# Binding a strand and a helix: a nanobody against a CTAG/Pcc1 protein

An exposed strand beside a helix poses a mixed chemical problem. Backbone groups need well-aligned hydrogen-bond partners, hydrophobic side chains need cover, and nearby charges need either water or a polar partner. Such a site was offered by the target, a putative CTAG/Pcc1 family protein from flowering plants (Mesangiospermae).

Target sequence: MAAMASDKAAGQTQWEFSCDLEVDYESEEIASIVYTTLAVDKELQPDKVKRLMSVSNGKLSVHFEAVEARFLRASYSAFVDVLTLATKTVEEFGKGMEL

Starting nanobody: DVQLVESGGGLVQAGGSLRLSCAASGFTISTAILYWGRQAPGKGREWVSGIFSSINARAYASSVKGRFTISRDNAKNTLYLQMNNLKPEDTALYYCAREESGSYGEVYDYWGQGTQVTVSS

This is the structural model for those sequences.
């Protein structure tokens, strides 16, 4: 009587850690500029973390998935740092873009 | 001294709601990175939701997105977690925490004692 209950769930569910980040810019234009700015970055560790971004209703939405909780935390923390810089840069240049 | 004091936990039936509070002292929450975590019996700590005040950003674990809402009241220096449509798997000790910014990879968290949430089916 052999129990092989843990056999083949692997591979399909290795991305068991996930979260969603949302930033409300209250402006589709600003959200789109931030999106475009960040979209040129490639995935740092595509076998460990997945990142998907979209813009809707003046909001930037980002979905993260990771194989381990520590990779998830590291990835979204690093992303928030880059996001903060991009947001402040776009807000600064956005003041002059109406020219 | 930094302190974080959670409250608002309790026993609730599945489908019910609770609002957790985290009163902060010793620092101003309006410039901090704050989050809620939870620990179910026999399990490791799980990050639940975070708020990044400087850019008005909020993040949620996918297991709670759409059901939980993080918010803050800067005048009361208090962080909140509104929990709706609670499920038995949400049963855990809930705690709030502060992330030390700028120390990527060596982040030190302050956290409180926690408040128990028990969801019966």
């Amino acid at each position: 009587m052999a129990a092989m209950a843990s056999d083949k769930a692997a591979g399909q569910t290795q991305w068991e850690f996930s979260c969603d980040l949302e930033v409300d810019y209250e402006s589709e234009e600003i959200a789109s500029i931030v999106y475009t700015t960040l979209a040129v970055d490639k995935e740092l560790q595509p076998d460990k973390v997945k990142r998907l971004m979209s813009v809707s209703n003046g909001k930037l939405s980002v979905h993260f998935e990771a194989v381990e909780a520590r990779f998830l935390r590291a990835s979204y923390s690093a992303f928030v740092d880059v996001l903060t810089l991009a947001t402040k840069t776009v807000e600064e240049f956005g003041k002059g873009m109406e020219l | 001294d930094v302190q974080l004091v959670e409250s608002g936990g309790g026993l609730v039936q599945a489908g019910g709601s609770l609002r957790l509070s985290c009163a902060a002292s010793g620092f101003t929450i309006s410039t901090a990175i704050l989050y809620w975590g939870r620990q179910a019996p026999g399990k490791g700590r799980e990050w639940v939701s975070g708020i990044f005040s400087s850019i008005n950003a909020r993040a949620y674990a996918s297991s709670v997105k759409g059901r939980f809402t993080i918010s803050r009241d800067n005048a009361k220096n208090t962080l909140y977690l509104q929990m709706n449509n609670l499920k038995p798997e949400d049963t855990a000790l809930y705690y709030c925490a502060r992330e030390e910014s700028g120390s990527y990879g060596e982040v030190y968290d302050y956290w409180g004692q926690g408040t128990q949430v028990t969801v019966s089916s």

All structures and binding outcomes here were computed by a model, not measured. Residues are numbered sequentially along each chain, without an antibody numbering scheme.

At the start, binder R58, Y60 and S62 paired backbone to backbone with target E22, D20 and S18. Binder W47, F52 and A59 lay against the patch formed by target C19, L21, Y76 and V80, while binder I55 and Y104 rested on the helix. Every swap was made in the binder, and each mutant was compared with the parent sequence, meaning the best design up to that point.

## The CDR loops along the strand and helix

R58E+A59S+Y104I was predicted to bind more weakly. The mutant could not be placed reliably, so its contacts were unknown. Glutamate may have been repelled by target E22, serine offered less hydrophobic surface to target L21, and isoleucine replaced a ring that had covered target A74, S77 and A78. No swap could be singled out.

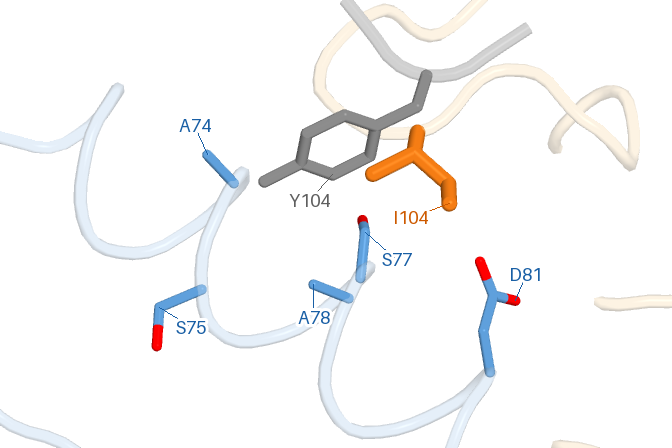
Y104I beside target A74, S77 and A78, with the old side chain gray, the new one orange and target residues blue. In every panel, a dashed line is a polar contact in that particular model; the text counts only contacts that most of the models share.

With I55E+N56E+D109R, predicted affinity decreased sharply, and again no dependable structure emerged. Binder I55 had rested on target L83 and T84, N56 had grazed target E22, V23 and D24, and D109 had lacked a steady partner. Charging a hydrophobic contact and adding acid near an acidic stretch were both plausible costs.

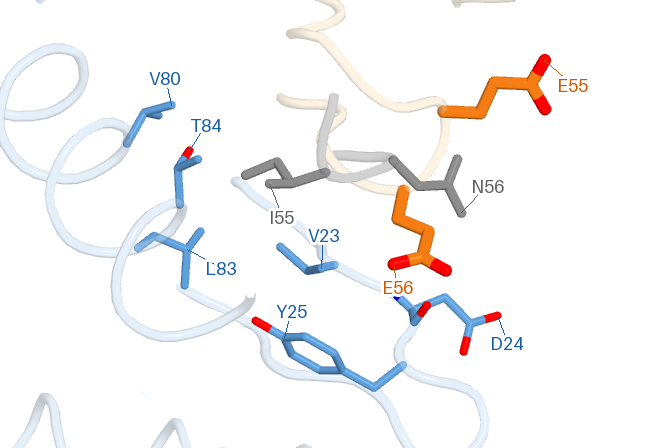
I55E and N56E, laid onto the parent's pose, near target V23, D24, L83 and T84.

R58K+E100L+Y104S left predicted affinity about the same. Lysine kept the backbone hydrogen bond to target E22, and binder position 100 had no lasting contact in either form. Serine gave up the tyrosine's packing on the helix, which suggested that this packing contributed little or was compensated.

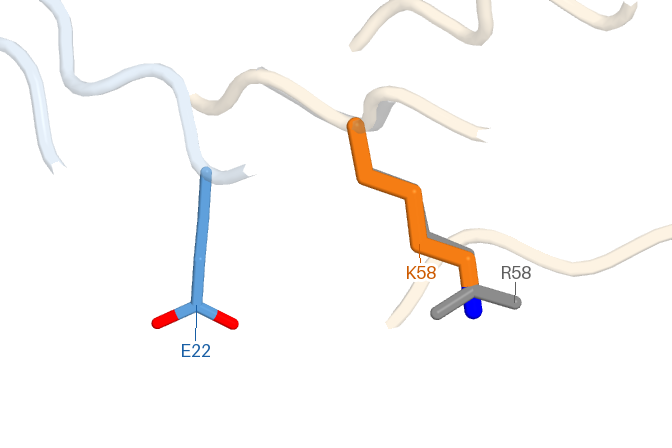
R58K beside target E22.

Y35W+I55V+N56D also made little difference to predicted binding. Binder position 35 remained without a steady contact, valine met target T84 and T87 instead of L83 and T84, and D56 only brushed target E22. Elsewhere, binder A57 gained packing against target L21, and binder E106 formed a salt bridge with target R73, so gains may have offset losses.

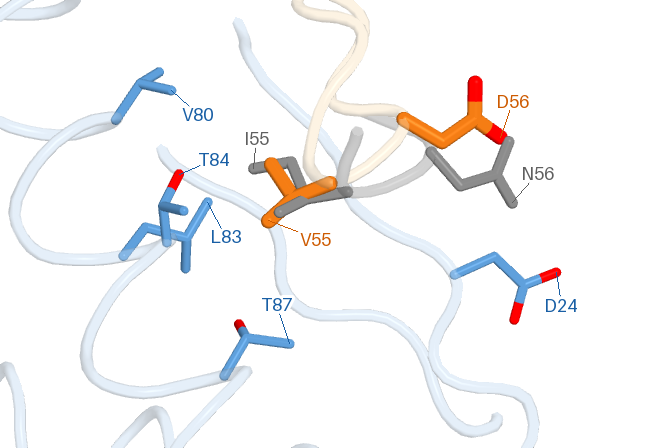
I55V and N56D with target D24, L83, T84 and T87.

R58K+Y104S was predicted to bind about as tightly as the parent sequence, which was still the starting nanobody. The backbone bond to target E22 again survived while position 104 left the helix. Evidently E100L had not been needed to make this pair tolerable.

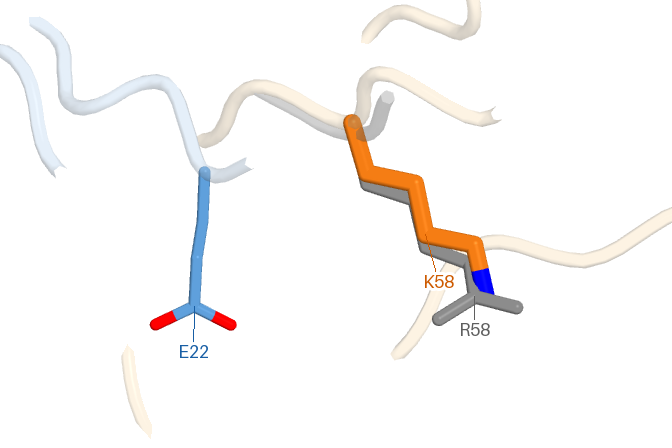
R58K and its neighbour, target E22.

## The hydrophobic patch between strand and helix

F52W was predicted to improve binding, and this mutant became the parent sequence. Tryptophan lay against target L21, Y76 and V80 just as phenylalanine had, and its larger ring may have covered them more fully. Binder S62 also gained a hydrogen bond to the backbone of target S18, while binder Y104 lost its packing on target A78.

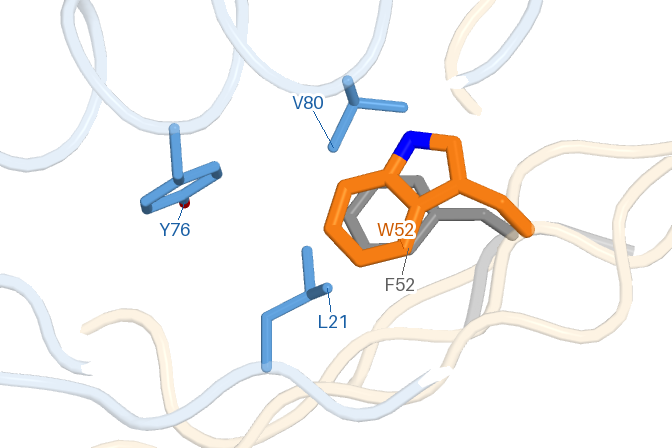
F52W against target L21, Y76 and V80.

W52P+V107Y increased predicted affinity further, and both swaps were carried forward. Proline retained only target V80, and Y107, like the valine before it, made no steady contact in this model. Binder A59 gained packing on target Y76, but binder W47 lost its hydrogen bond to that residue, and binder E99 lost a salt bridge to target R73. These contacts did not explain the gain, although an aromatic ring at position 52 was evidently dispensable.

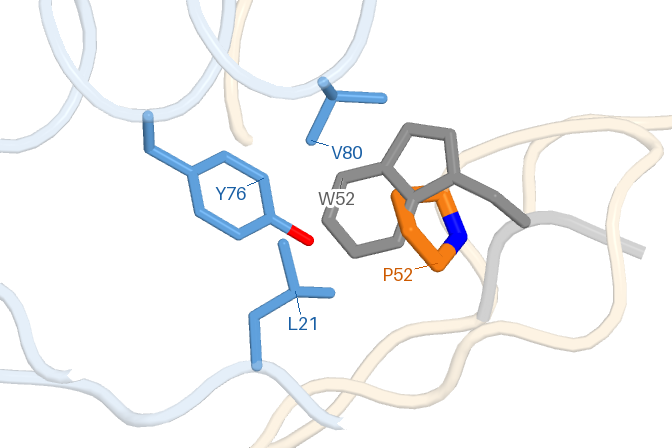
W52P with target L21, Y76 and V80.

## The CDR2 tip and its surroundings

S54N+A57Q was predicted to impair binding severely, and the model found no trustworthy placement. In the parent sequence, S54 had hydrogen-bonded to target K88 and A57 had touched target V23. Longer amide side chains might have disturbed that bond or crowded a nonpolar spot, but their effects were not separated.

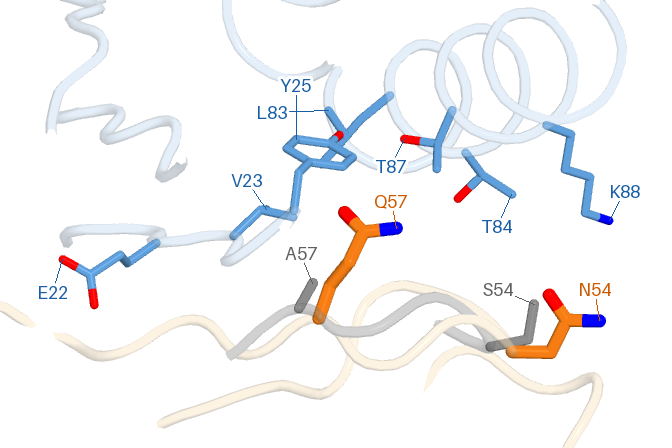
A57Q and S54N near target V23, L83, T87 and K88.

For A57L+R58H+Y104F, predicted affinity was essentially unchanged. Leucine reached beyond target V23 to L21, V80 and L83, and histidine kept the backbone bond to target E22. Phenylalanine settled against target C19, L72, R73 and Y76, whereas tyrosine had by now only skimmed the helix. Binder Y60 gained packing on target E22, but binder A59 left target L21, and binder S62 lost its backbone pairing and packing with target S18. The added hydrophobic contact may have been paid for along the strand, and the mutant was not kept.

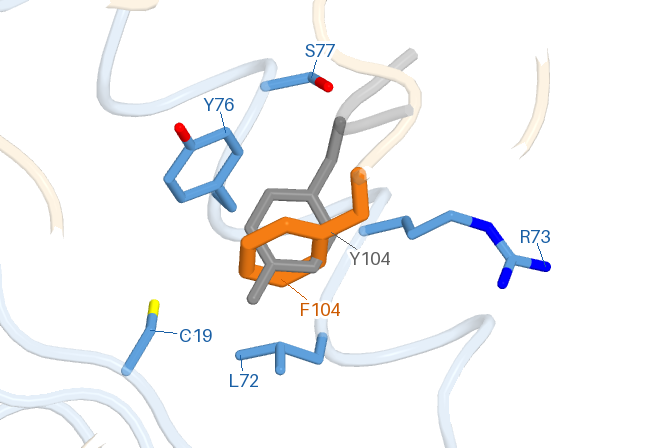
Y104F among target C19, L72, R73 and Y76.

I55V on its own was predicted to bind more weakly. Isoleucine had spanned target L83, T84 and T87, whereas valine, one carbon smaller, reached only the threonines. Contact with target L83 therefore seemed valuable. The earlier mutant containing I55V may have hidden this cost through its other swaps or its different parent sequence.

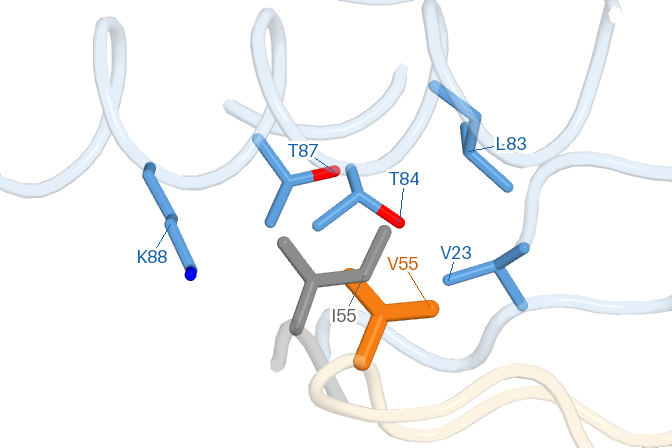
I55V facing target L83, T84 and T87.

S53R+A57F+S103G caused a large decrease in predicted affinity and gave no reliable pose. Binder S53 and S103 had made only glancing contact with target T84 and R73, respectively, while binder A57 had sat on target V23. Leucine had been accommodated at position 57, so growth there was possible, but a rigid ring or the long arginine nearby may have exceeded the available room.

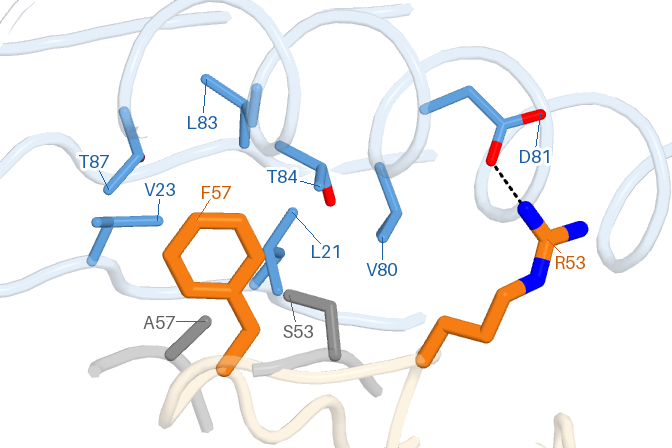
A57F and S53R near target L21, V23, L83 and T84.

## The strand-pairing segment and its neighbours

R58K alone was predicted to impair binding. The backbone bond to target E22 persisted, so the contacts offered no clear cause. Arginine's broad guanidinium group might have suited the acidic surroundings better, but any advantage depended on context, since lysine had been tolerated alongside Y104S in the starting nanobody.

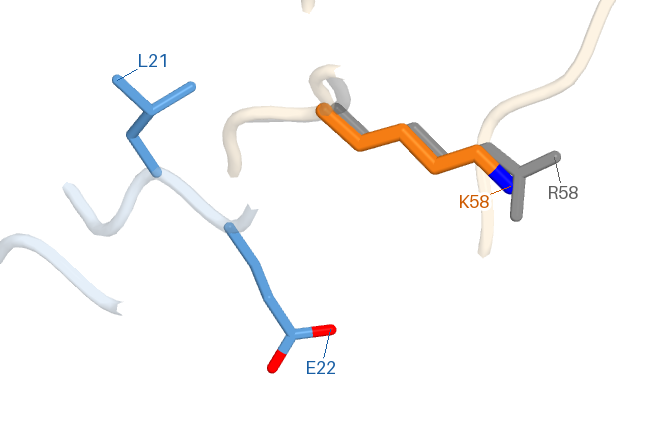
R58K next to target L21 and E22.

S53H+A59V was predicted to bind far more weakly. Histidine lost the serine's faint touch on target T84, valine added target C19 to the alanine's contacts with L21 and Y76, and the binder shifted. Binder S54 gained a hydrogen bond to target T84 and binder E99 regained its salt bridge to target R73, while binder I55 lost target T87. This mutant alone could not show which swap was costly.

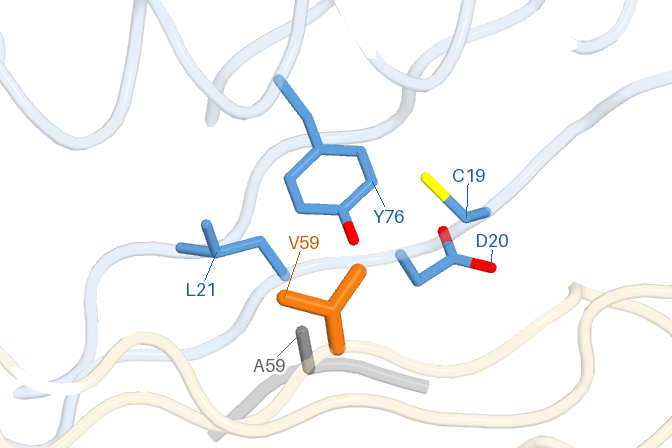
A59V with target C19, L21 and Y76.

With R58K+G102P, predicted affinity decreased. Lysine preserved the backbone bond to target E22, and proline brushed target R73, A74 and S77, where glycine had made no steady contact. Because R58K had already been unfavorable in this parent sequence, there was no need to blame the proline.

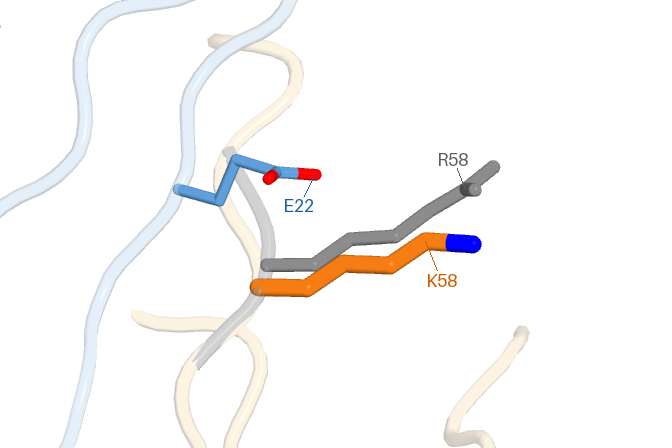
R58K alongside target E22.

A59V by itself had no appreciable effect on predicted binding and was not retained. Valine again added target C19 to L21 and Y76, and the pose again moved. This comparison pointed to S53H, alone or in combination with valine, as the source of the double mutant's large loss. A residue with little target contact could still matter, perhaps by shaping its loop.

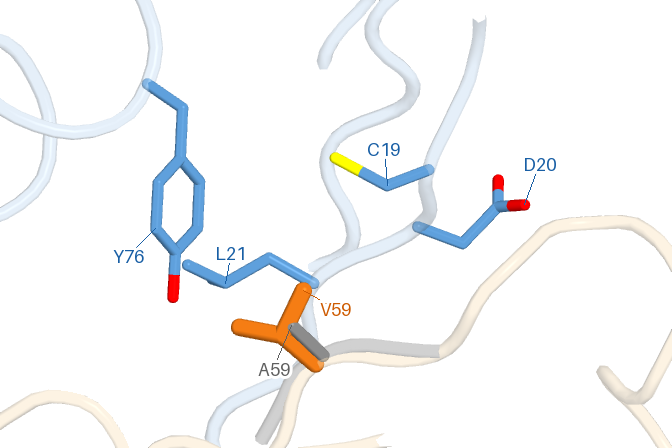
A59V near target C19, L21 and Y76, with the old binder laid onto the new pose.

## The CDR2 flanks and CDR3

P52E+N56D+S103G was predicted to bind more tightly and became the parent sequence. Glutamate kept the contact with target V80, presumably through its methylene groups. Binder D56 only grazed target E22, and G103 lost the serine's light touch on target R73, which once more formed a salt bridge with binder E99. That bridge may have helped, though it had also appeared in the unfavorable S53H+A59V mutant. The credit belonged to the swaps as a group.

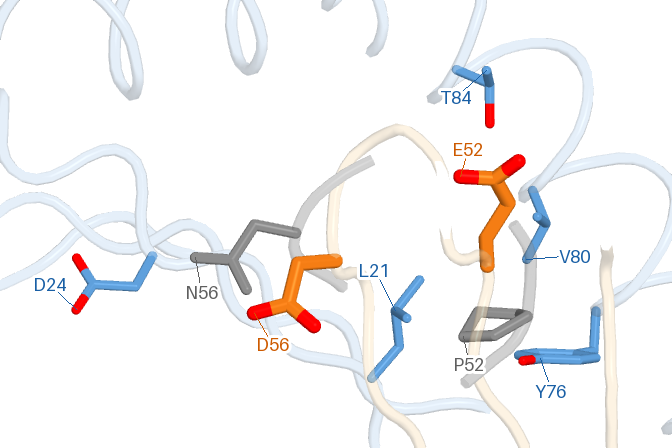
P52E and N56D with target L21, D24, Y76 and V80.

A59I decreased predicted affinity. Isoleucine touched target C19 and L21 but lost the alanine's contact with target Y76. As the binder shifted, its W47 also left target Y76, and its E99 lost the bridge to target R73. The site appeared to have room for valine, while isoleucine probably pushed the partners out of alignment.

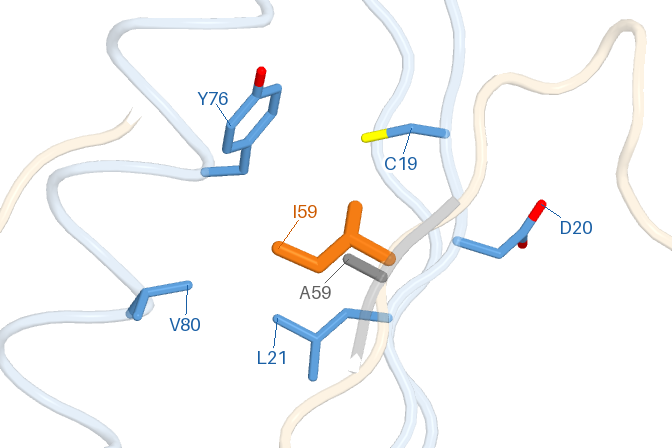
A59I among target C19, L21, Y76 and V80.

I51F+R58M+Y107T was predicted to impair binding greatly. In the current parent sequence, Y107 had packed against target S77 and hydrogen-bonded to target D81 and the backbone of A78, and threonine kept none of this. Phenylalanine lost a marginal contact with target Y76, while methionine preserved the backbone bond to target E22. The pose moved, with binder S62 gaining a hydrogen bond to target D20 and binder I55 leaving target K88. Losing the tyrosine was a plausible cause, but the other swaps could have contributed.

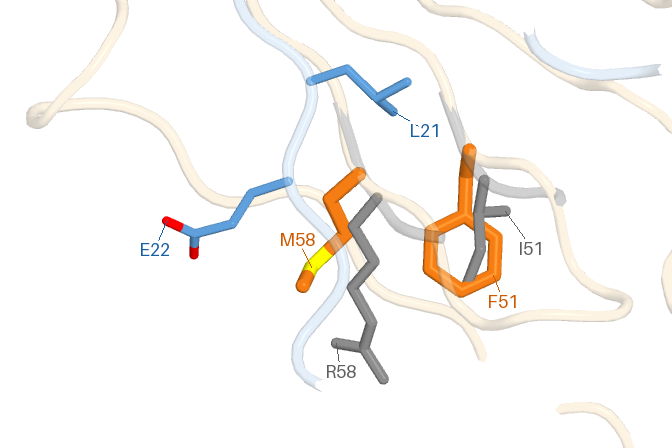
R58M and I51F near target L21 and E22.

## The whole interface

The best design was the one produced by P52E+N56D+S103G, which differed from the start by F52E+N56D+S103G+V107Y. It was predicted to bind far more tightly than the starting nanobody, and its interface was modelled with moderate confidence.

Final sequence: DVQLVESGGGLVQAGGSLRLSCAASGFTISTAILYWGRQAPGKGREWVSGIESSIDARAYASSVKGRFTISRDNAKNTLYLQMNNLKPEDTALYYCAREESGGYGEYYDYWGQGTQVTVSS

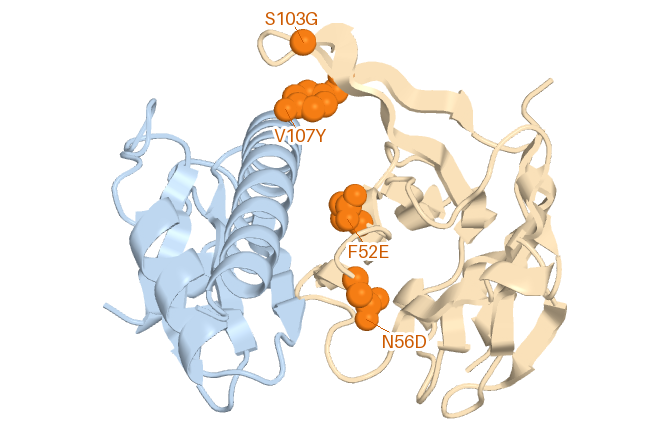
The final complex, with the target pale blue, the binder pale orange and side chains that differ from the start as orange spheres.

The predictions favored a binder that paired its backbone at R58, Y60 and S62 with the target strand, supported by a salt bridge from binder K65 to target D20. Arginine was the safest choice at position 58. Beside the strand, binder W47 supplied an aromatic face to target C19 and Y76, although neither W47 nor K65 was varied. Binder position 59 was best kept small, and position 52 reached target V80 with very different side chains.

Along the helix, the predictions favored isoleucine at binder position 55, long enough to reach target L83, and retained a small hydrogen-bonding S54 beside target K88. Binder Y107 offered a ring and a hydroxyl to the region from target S77 to D81, while binder Y35 and the acidic E99 and D109 surrounded target R73.

The changes to avoid, on these predictions, were shortening binder I55 and enlarging A59 beyond valine. With less certainty, because they came in combinations, the predictions also disfavored acid at binder position 55 or 58, bulk at 53, glutamine or phenylalanine at 57, and removal of the tyrosine at 107.